The starting design is an antibody Fv modelled against catechol 2,3-dioxygenase from Geodermatophilus, and it sits on the target mainly through CDR-H3.

Target sequence, possibly one domain of the enzyme: MDVAVVSVPVSDQEAAVRFWTGTAGLQVLADAEFAPGVRWVQVGVLGAATSLSLVTWFERMPPGSLQGVVFEVDDVDAAYARLSAAGLRFEGPLTTEAWGRQAVFRDPDGNGFVLSGRAPR

Starting design: VH: EVQLVESGGGLVQPGRSLRLSCAASGFTLSYHQMHWVRQAPGKGLEWVSGILDSGGKTDYADSVKGRFTISRDNAKNSLYLQMNSLRAEDTALYYCAKVGVDFYTSSVYMKYWGQGTLVTVSS VL: DIQMTQSPSSLSASVGDRVTITCRASQSISSYLNWFQHKPGKAPKLLIYGASNLESGVPSRFSGSGSGTDFTLTISSLQPEDFATYYCQQTATSGSWTFGQGTKLEIK

Modelled complex:
Amino acid sequence: MDVAVVSVPVSDQEAAVRFWTGTAGLQVLADAEFAPGVRWVQVGVLGAATSLSLVTWFERMPPGSLQGVVFEVDDVDAAYARLSAAGLRFEGPLTTEAWGRQAVFRDPDGNGFVLSGRAPR
Amino acid sequence: EVQLVESGGGLVQPGRSLRLSCAASGFTLSYHQMHWVRQAPGKGLEWVSGILDSGGKTDYADSVKGRFTISRDNAKNSLYLQMNSLRAEDTALYYCAKVGVDFYTSSVYMKYWGQGTLVTVSS
Amino acid sequence: DIQMTQSPSSLSASVGDRVTITCRASQSISSYLNWFQHKPGKAPKLLIYGASNLESGVPSRFSGSGSGTDFTLTISSLQPEDFATYYCQQTATSGSWTFGQGTKLEIK
Repeated sequence: MDVAVVSVPVSDQEAAVRFWTGTAGLQVLADAEFAPGVRWVQVGVLGAATSLSLVTWFERMPPGSLQGVVFEVDDVDAAYARLSAAGLRFEGPLTTEAWGRQAVFRDPDGNGFVLSGRAPR
Repeated sequence: EVQLVESGGGLVQPGRSLRLSCAASGFTLSYHQMHWVRQAPGKGLEWVSGILDSGGKTDYADSVKGRFTISRDNAKNSLYLQMNSLRAEDTALYYCAKVGVDFYTSSVYMKYWGQGTLVTVSS
Repeated sequence: DIQMTQSPSSLSASVGDRVTITCRASQSISSYLNWFQHKPGKAPKLLIYGASNLESGVPSRFSGSGSGTDFTLTISSLQPEDFATYYCQQTATSGSWTFGQGTKLEIK
């Protein structure tokens, strides 16, 4: 059993797509009508096990209410520099914790994400 | 709690204009699919117009296309229906409705309704 | 526009009766069909969505069935509060969500 899709509550799907593809460098993996007048849009890394859907329809998940989704990368210093150069705004520099190096960023609605280096084993 | 309150109805002569308002509370209106539905005296429910997505795509019933304009105002959390070139057959109780989506069944439906505002088009 | 035709236009029944109302679409709408109850002076109330799914808070005596072009609303044991006008509505298009003409259910 795998986690296939995580729902990210957004207000404007088009603005969210621009952020995730333009600023964050992900790809659109699906963009289709899932019900009449209801857009299903999914972004992620091609071939990764988990992707994000940009959703507007869960009443208990207001835009910006998702927190703590972690993006793990092999070289977090290189990823931080690359994403910063692409215009992604982190809520501070990379910090070093006992469990690794990380930085926080938010999407346009205020959903919270962590860029994190994989822990060495 | 979701609430919708329509206003702006009244008596108006044929050929004139009227603007209906729908004030929303309990949600941010501009991010949701919203519709106007009307009921003429002694008749059934008739879909009139909708704002269909967060990007503001609109659609209209053939009977009102070119004469009615749906819009919204984010600052006032309100939906509007501008009704121009009014005709006697536009006489109706006008409802504002918010769409609900059931993800698991891929279903859409008018989940929340206001109580309506009456428009009478008469000489 | 997709036309929705309800049958019958009106119906008389007694408390405890089983009532069936039908709705036919002019073209296939899959299961994108909703049922509403409407009483004078009240806003319409959603009963069934997606042809067969009972809305929260709606009594289980209400049920819906069908797909494609032919749909049915059933009330298994009619109650005094069920006397109303019933409408089907298609939502198969991204706009132009047409209603049936209504079925008035009256006490016999």

Numbering runs sequentially along each chain, and binder residues are marked VH or VL. All structures and outcomes here are computed, and none has been checked by experiment.

VH Phe103 lies against an aromatic patch formed by the target's Phe34, Trp40, Trp57 and Phe58. Around it, VH Val101 meets target Val38 and Trp57, VH Ser106 meets Phe34, and VH Val108 meets Pro36. Target Glu59 forms a salt bridge with VH Lys111 and a hydrogen bond with VH Tyr112. Outside CDR-H3, VH Tyr31 rests on target Ser11, and VL Tyr32 on Pro36.

## Candidate 1: VH 100 and 106

VH G100R + S106R ranks better than the start and becomes the best design so far. Both positions are in CDR-H3. VH Gly100 had no stable contact, whereas arginine grazes target Glu59, which loses its salt bridge to VH Lys111. VH Arg106 lies against target Phe34, as serine did. Arginine's long chain and flat, charged tip may suit that ring, but either mutation could account for the gain.

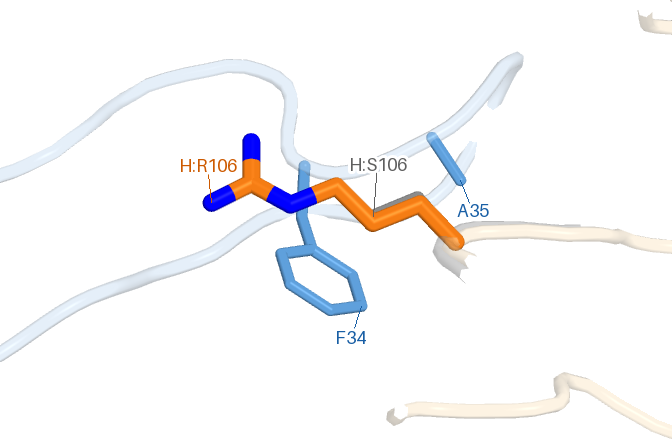
VH S106R beside target Phe34 and Ala35, with the old side chain gray, the new one orange and target residues blue. Throughout, dashed lines are the polar contacts of just the one model drawn; some don't hold up in repeat predictions, and the text doesn't count them.

## Candidate 2: VH 31 and 106

VH Y31F + R106L ranks far worse than the best design so far. VH Tyr31, in CDR-H1, touched target Ser11 and Pro63, and VH Arg106 covered Phe34. The pair removes a hydroxyl and a charge, but the complex cannot be placed reliably, so the cause is unclear.

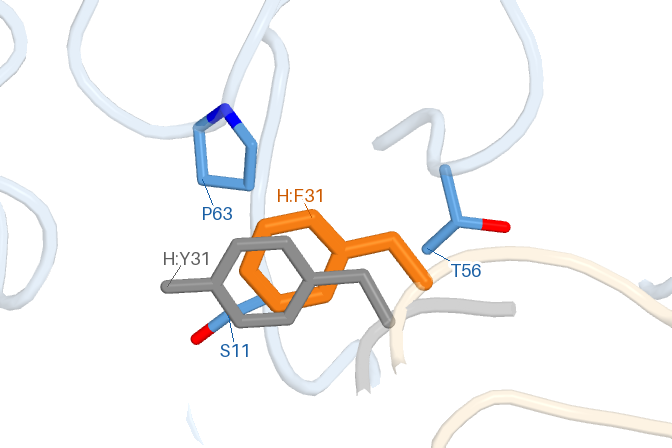
VH Y31F with target Ser11, Thr56 and Pro63.

## Candidate 3: VL 91

VL T91L is predicted to be harmful. The CDR-L3 threonine only brushed target Pro36, and with leucine the binding mode becomes uncertain. So faint a contact explains little; perhaps the larger side chain disturbs the neighbouring binder loops.

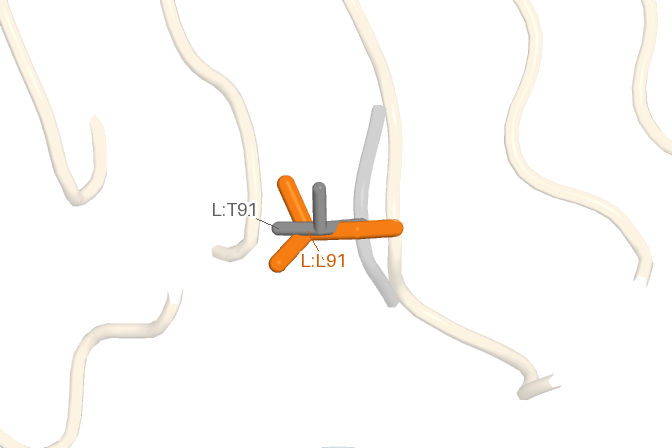
VL T91L, with no target residue near enough to be drawn.

## Candidate 4: VH 98 and 103

VH K98N + F103M ranks worse, and its position on the target is unresolved. VH Lys98 formed a salt bridge with target Glu59, which neutral asparagine cannot do. VH Phe103 met Phe34, Trp40, Trp57 and Phe58, and methionine offers them no ring. Either loss could be responsible.

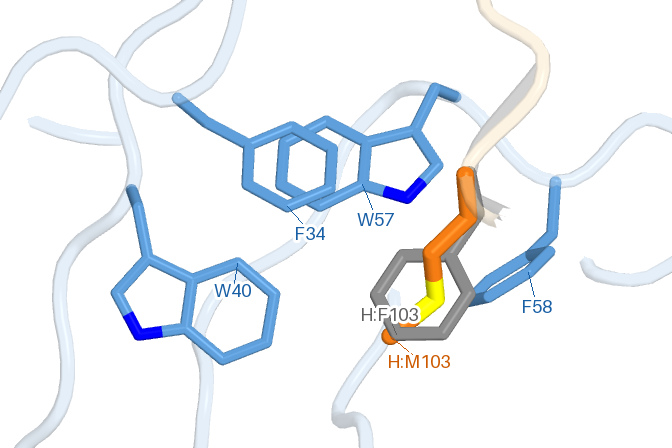
VH F103M among target Phe34, Trp40, Trp57 and Phe58.

## Candidate 5: VH 100 and 106

With VH R100H + R106I, the design ranks worse. The arginines lay at the edge of target Glu59 and against Phe34, respectively, and no dependable model emerges without them. Both replacements are shorter and carry little or no charge, so reach or electrostatics may matter at either site.

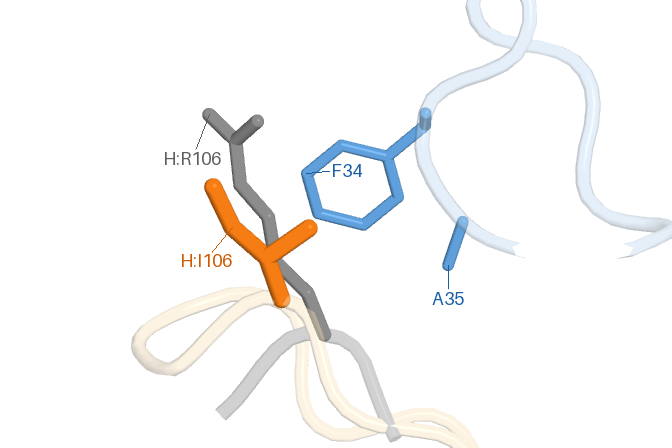
VH R106I next to target Phe34 and Ala35.

## Candidate 6: VH 106 and VL 91

VH R106L + VL T91Y is predicted to be harmful. It replaces the arginine on target Phe34 and puts a large ring where threonine skimmed Pro36. The new contacts are too uncertain to read, and both positions have already featured in setbacks, so neither can be singled out.

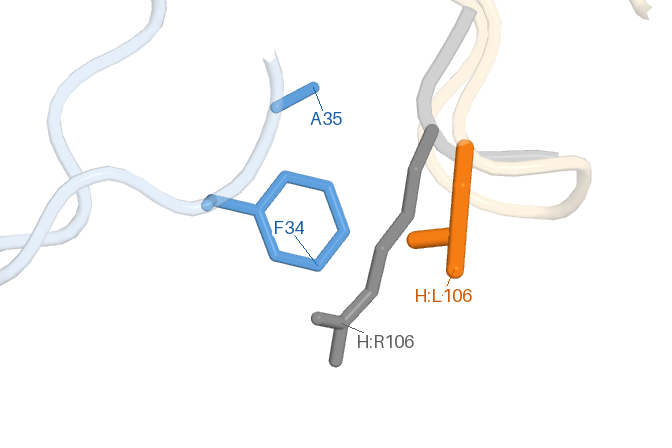
VH R106L next to target Phe34 and Ala35.

## Candidate 7: VH 103

VH F103H ranks better and is carried forward. Histidine keeps phenylalanine's contacts with target Phe34, Trp40 and Phe58, and turns the nonpolar contact with Trp57 into a hydrogen bond. This mutation stands alone, so the gain is its own. The likely reason is that the patch offers a polar partner among its rings, and imidazole can lie against aromatics while hydrogen bonding.

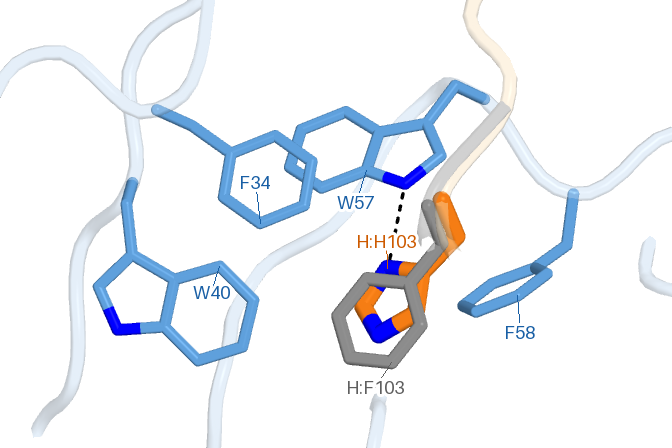
VH F103H among target Phe34, Trp40, Trp57 and Phe58.

## Candidate 8: VH 31

VH Y31L is predicted to be harmless, ranking about level with the best design so far, and is not kept. Leucine rests on target Ser11 as tyrosine did. VH Gln33 gains a hydrogen bond to the backbone of target Pro36, with no net benefit. Apparently position 31 needs neither a ring nor a hydroxyl.

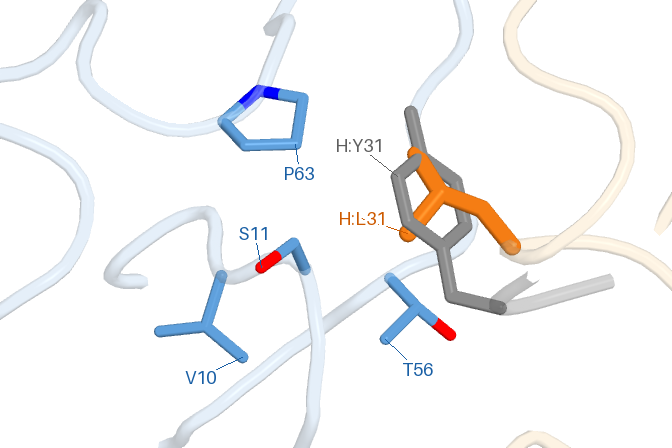
VH Y31L near target Val10, Ser11, Thr56 and Pro63.

## Candidate 9: VH 54 and 55

VH S54F + G55R is predicted to be helpful and gives the new best design so far. In CDR-H2, VH Ser54 only skimmed target Ser11, Asp12 and Gln13, and VH Gly55 made no lasting contact. Now phenylalanine lies against Ser11 and Asp12, while arginine runs along Asp12 and Glu14 and forms a salt bridge with Asp12.

Extra surface and a positive charge at this acidic spot seem to outweigh two costs: VH Arg55 comes close to the like-charged target Arg18, and VH Gln33 loses a hydrogen bond to the backbone of target Gly37.

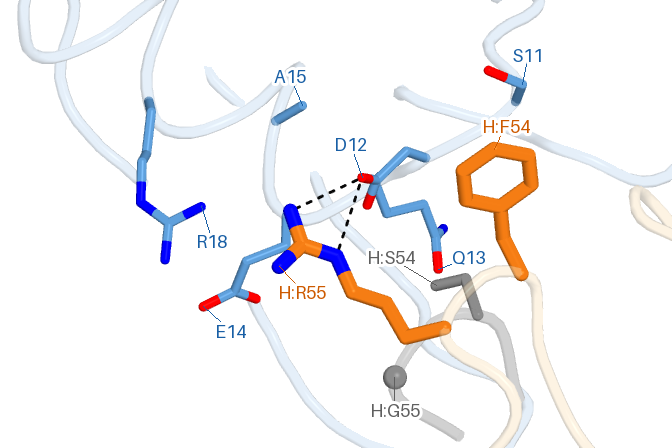
VH S54F + G55R facing target Ser11, Asp12, Glu14 and Arg18.

## Candidate 10: VH 54

Reverting one position with VH F54S ranks far worse. Serine hydrogen bonds to the backbone of target Ser11, but the ring's cover over Ser11 and Asp12 is gone. Contacts also shift further away: VH Tyr112 lets go of target Glu59, VH His32 and Lys98 settle against it, and His32 also meets Trp57. With VH Arg55 present, the phenylalanine clearly matters to the prediction, perhaps by steadying the whole binding mode.

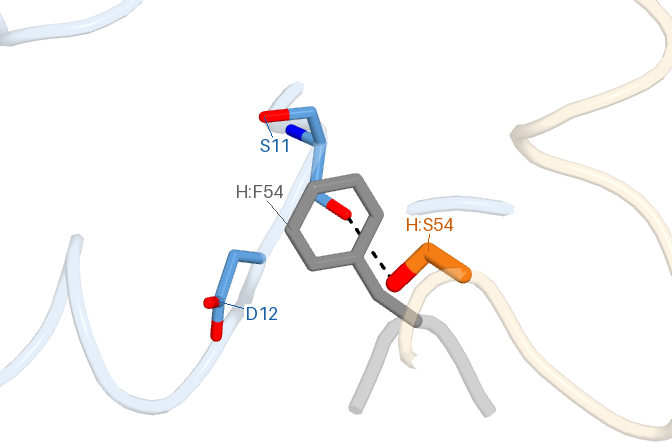
VH F54S beside target Ser11 and Asp12.

## Candidate 11: VH 52 and 54

VH L52R + F54S ranks worse. VH Ser54 again trades the ring's packing for a hydrogen bond to the backbone of target Ser11. VH Leu52 lay against target Pro36 and Gly37, whereas arginine only just reaches Gly37. Since F54S alone is already very costly, this result does not show that arginine at 52 does harm.

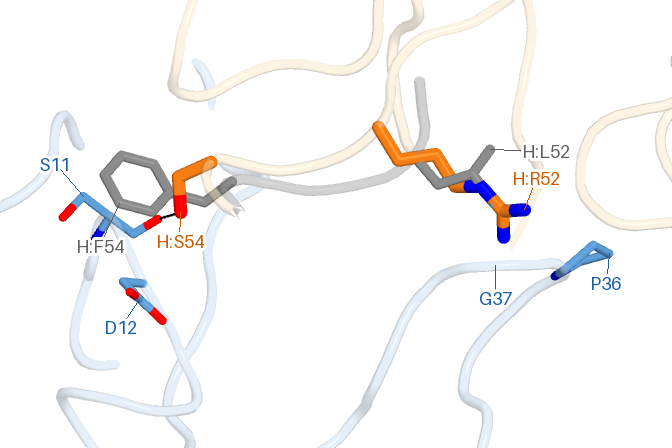
VH L52R + F54S with target Ser11, Asp12, Pro36 and Gly37.

## Candidate 12: VH 33 and VL 91

VH Q33K + VL T91V leaves the ranking about unchanged and is not adopted. In the best design so far, VH Gln33 hydrogen bonds to the backbone of target Pro36; lysine bonds to that of Gly37 instead. VL Thr91 brushed target Ala35 and Pro36, and valine brushes only Pro36. Valine has nearly threonine's shape, which may explain why it is tolerated here when leucine was not.

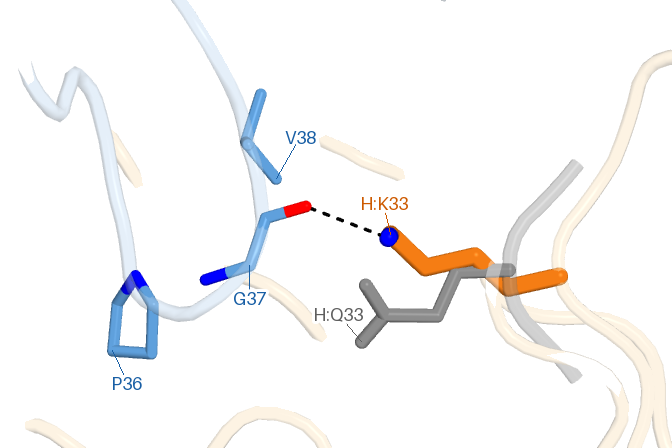
VH Q33K near target Pro36, Gly37 and Val38.

## Candidate 13: VH 103 and 106

VH H103F + R106L is predicted to be very harmful, leaving no trustworthy arrangement of the complex. VH His103 touched target Trp40 and Phe58 and hydrogen bonded to Trp57, while VH Arg106 lay across Phe34 and Trp40. Phenylalanine cannot make that bond and has already ranked below histidine; leucine may add to the damage.

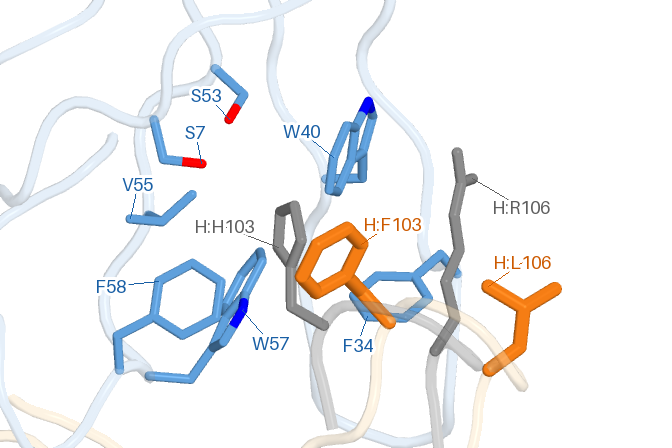
VH H103F + R106L with target Phe34, Trp40, Trp57 and Phe58.

## Candidate 14: VH 32 and VL 91

For VH H32F + VL T91V, the prediction is harmless, with no real gain, so neither is kept. VH His32 grazed target Thr56, whereas phenylalanine leans on Glu59. VL Val91 again keeps a faint contact with Pro36 and loses the one with Ala35. A nonpolar ring probably has little to offer an acidic side chain.

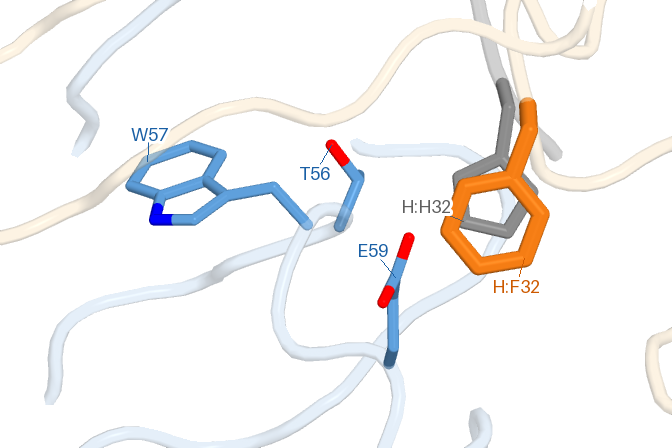
VH H32F near target Thr56, Trp57 and Glu59.

## Candidate 15: VH 106 and 107

VH R106S + S107N ranks worse. Serine at 106 still touches target Phe34 but loses arginine's contact with Trp40. At 107, a light touch on Phe34 gives way to one on Ala35. As in candidate 10, VH Tyr112 releases target Glu59, VH His32 and Lys98 move against it, and His32 meets Trp57. Lost reach at 106 is a plausible cause, though the asparagine may contribute.

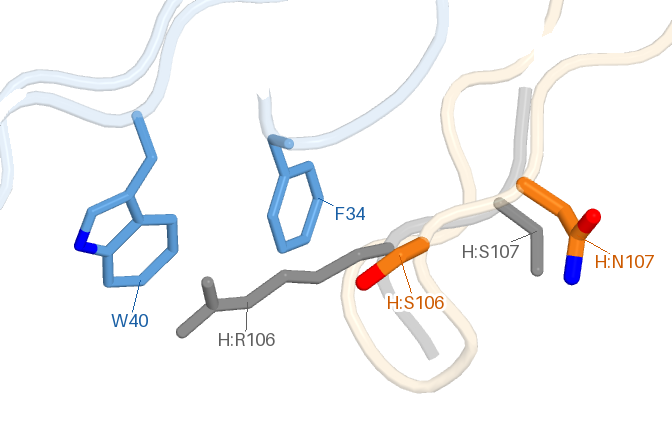
VH R106S + S107N beside target Phe34 and Trp40.

## Candidate 16: VH 54 and 106

VH F54H + R106F ranks far worse. VH Phe54 covered target Ser11 and Asp12, and VH Arg106 spanned Phe34 and Trp40; where their replacements sit is uncertain. A smaller, polar ring may cover the first site poorly, or a rigid, uncharged one may fit badly at the second.

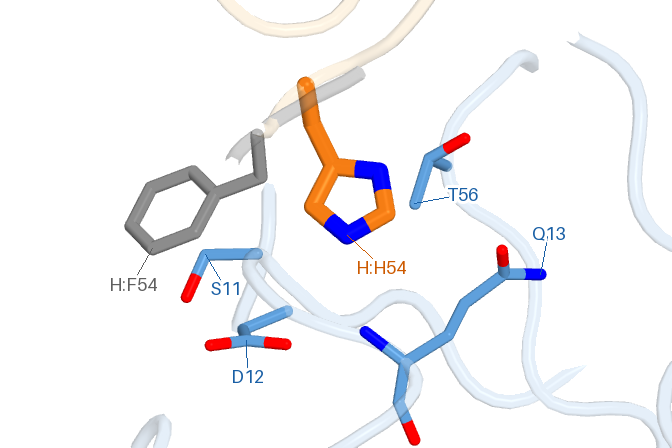
VH F54H near target Ser11, Asp12, Gln13 and Thr56.

## Candidate 17: VH 55 and 106

VH R55N + R106I is predicted to be strongly harmful, and the docking is again unreliable. Asparagine cannot reproduce the salt bridge from VH Arg55 to target Asp12, and probably lacks its reach along Glu14. Isoleucine replaces the arginine on Phe34 and Trp40. Removing the like charge near target Arg18 evidently does not make up for these changes.

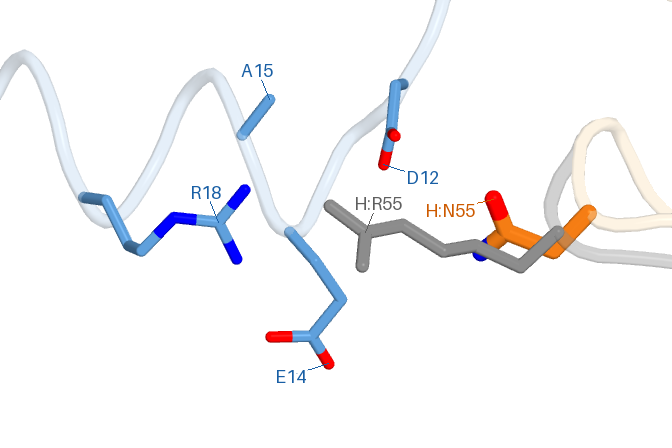
VH R55N facing target Asp12, Glu14, Ala15 and Arg18.

## The final design and what the target wants

The best overall is candidate 9, carrying VH S54F + G55R + G100R + F103H + S106R. It ranks far better than the start, and its predicted interface is moderately confident.

Final design: VH: EVQLVESGGGLVQPGRSLRLSCAASGFTLSYHQMHWVRQAPGKGLEWVSGILDFRGKTDYADSVKGRFTISRDNAKNSLYLQMNSLRAEDTALYYCAKVRVDHYTRSVYMKYWGQGTLVTVSS VL: DIQMTQSPSSLSASVGDRVTITCRASQSISSYLNWFQHKPGKAPKLLIYGASNLESGVPSRFSGSGSGTDFTLTISSLQPEDFATYYCQQTATSGSWTFGQGTKLEIK

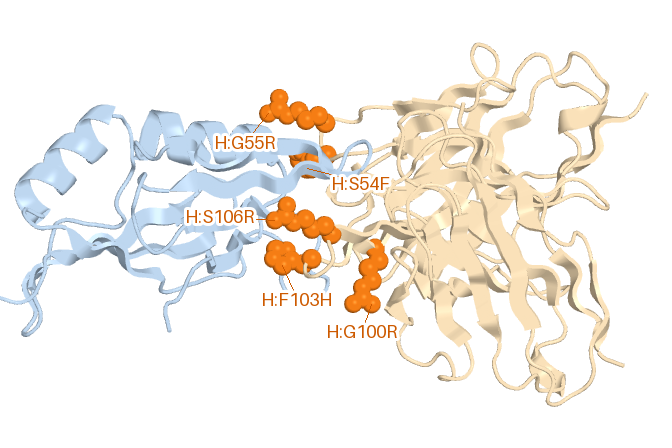
The whole final complex, target pale blue and binder pale orange, with side chains that differ from the start as orange spheres.

At the target's aromatic patch, the predictions favor a ring that can hydrogen bond at VH 103, where histidine engages Trp57, and a long, positive side chain at VH 106, across Phe34 and Trp40. Every candidate that replaces VH Arg106 ranks worse, although always alongside another mutation. VH Val101, Tyr104 and Val108 supply further packing but were never varied.

At target Ser11 and Asp12, the predictions favor a large nonpolar ring at VH 54, with arginine at VH 55 pairing with Asp12. Target Glu59 is held by VH Lys98 and Tyr112, suggesting a preference for a positive charge and a hydrogen bond donor there. VH 31, 32 and 33 appear more forgiving.

The predictions argue against shrinking VH Phe54, removing polarity from VH His103, trading VH Arg106 for a hydrophobic residue, or enlarging VL 91 beyond threonine or valine.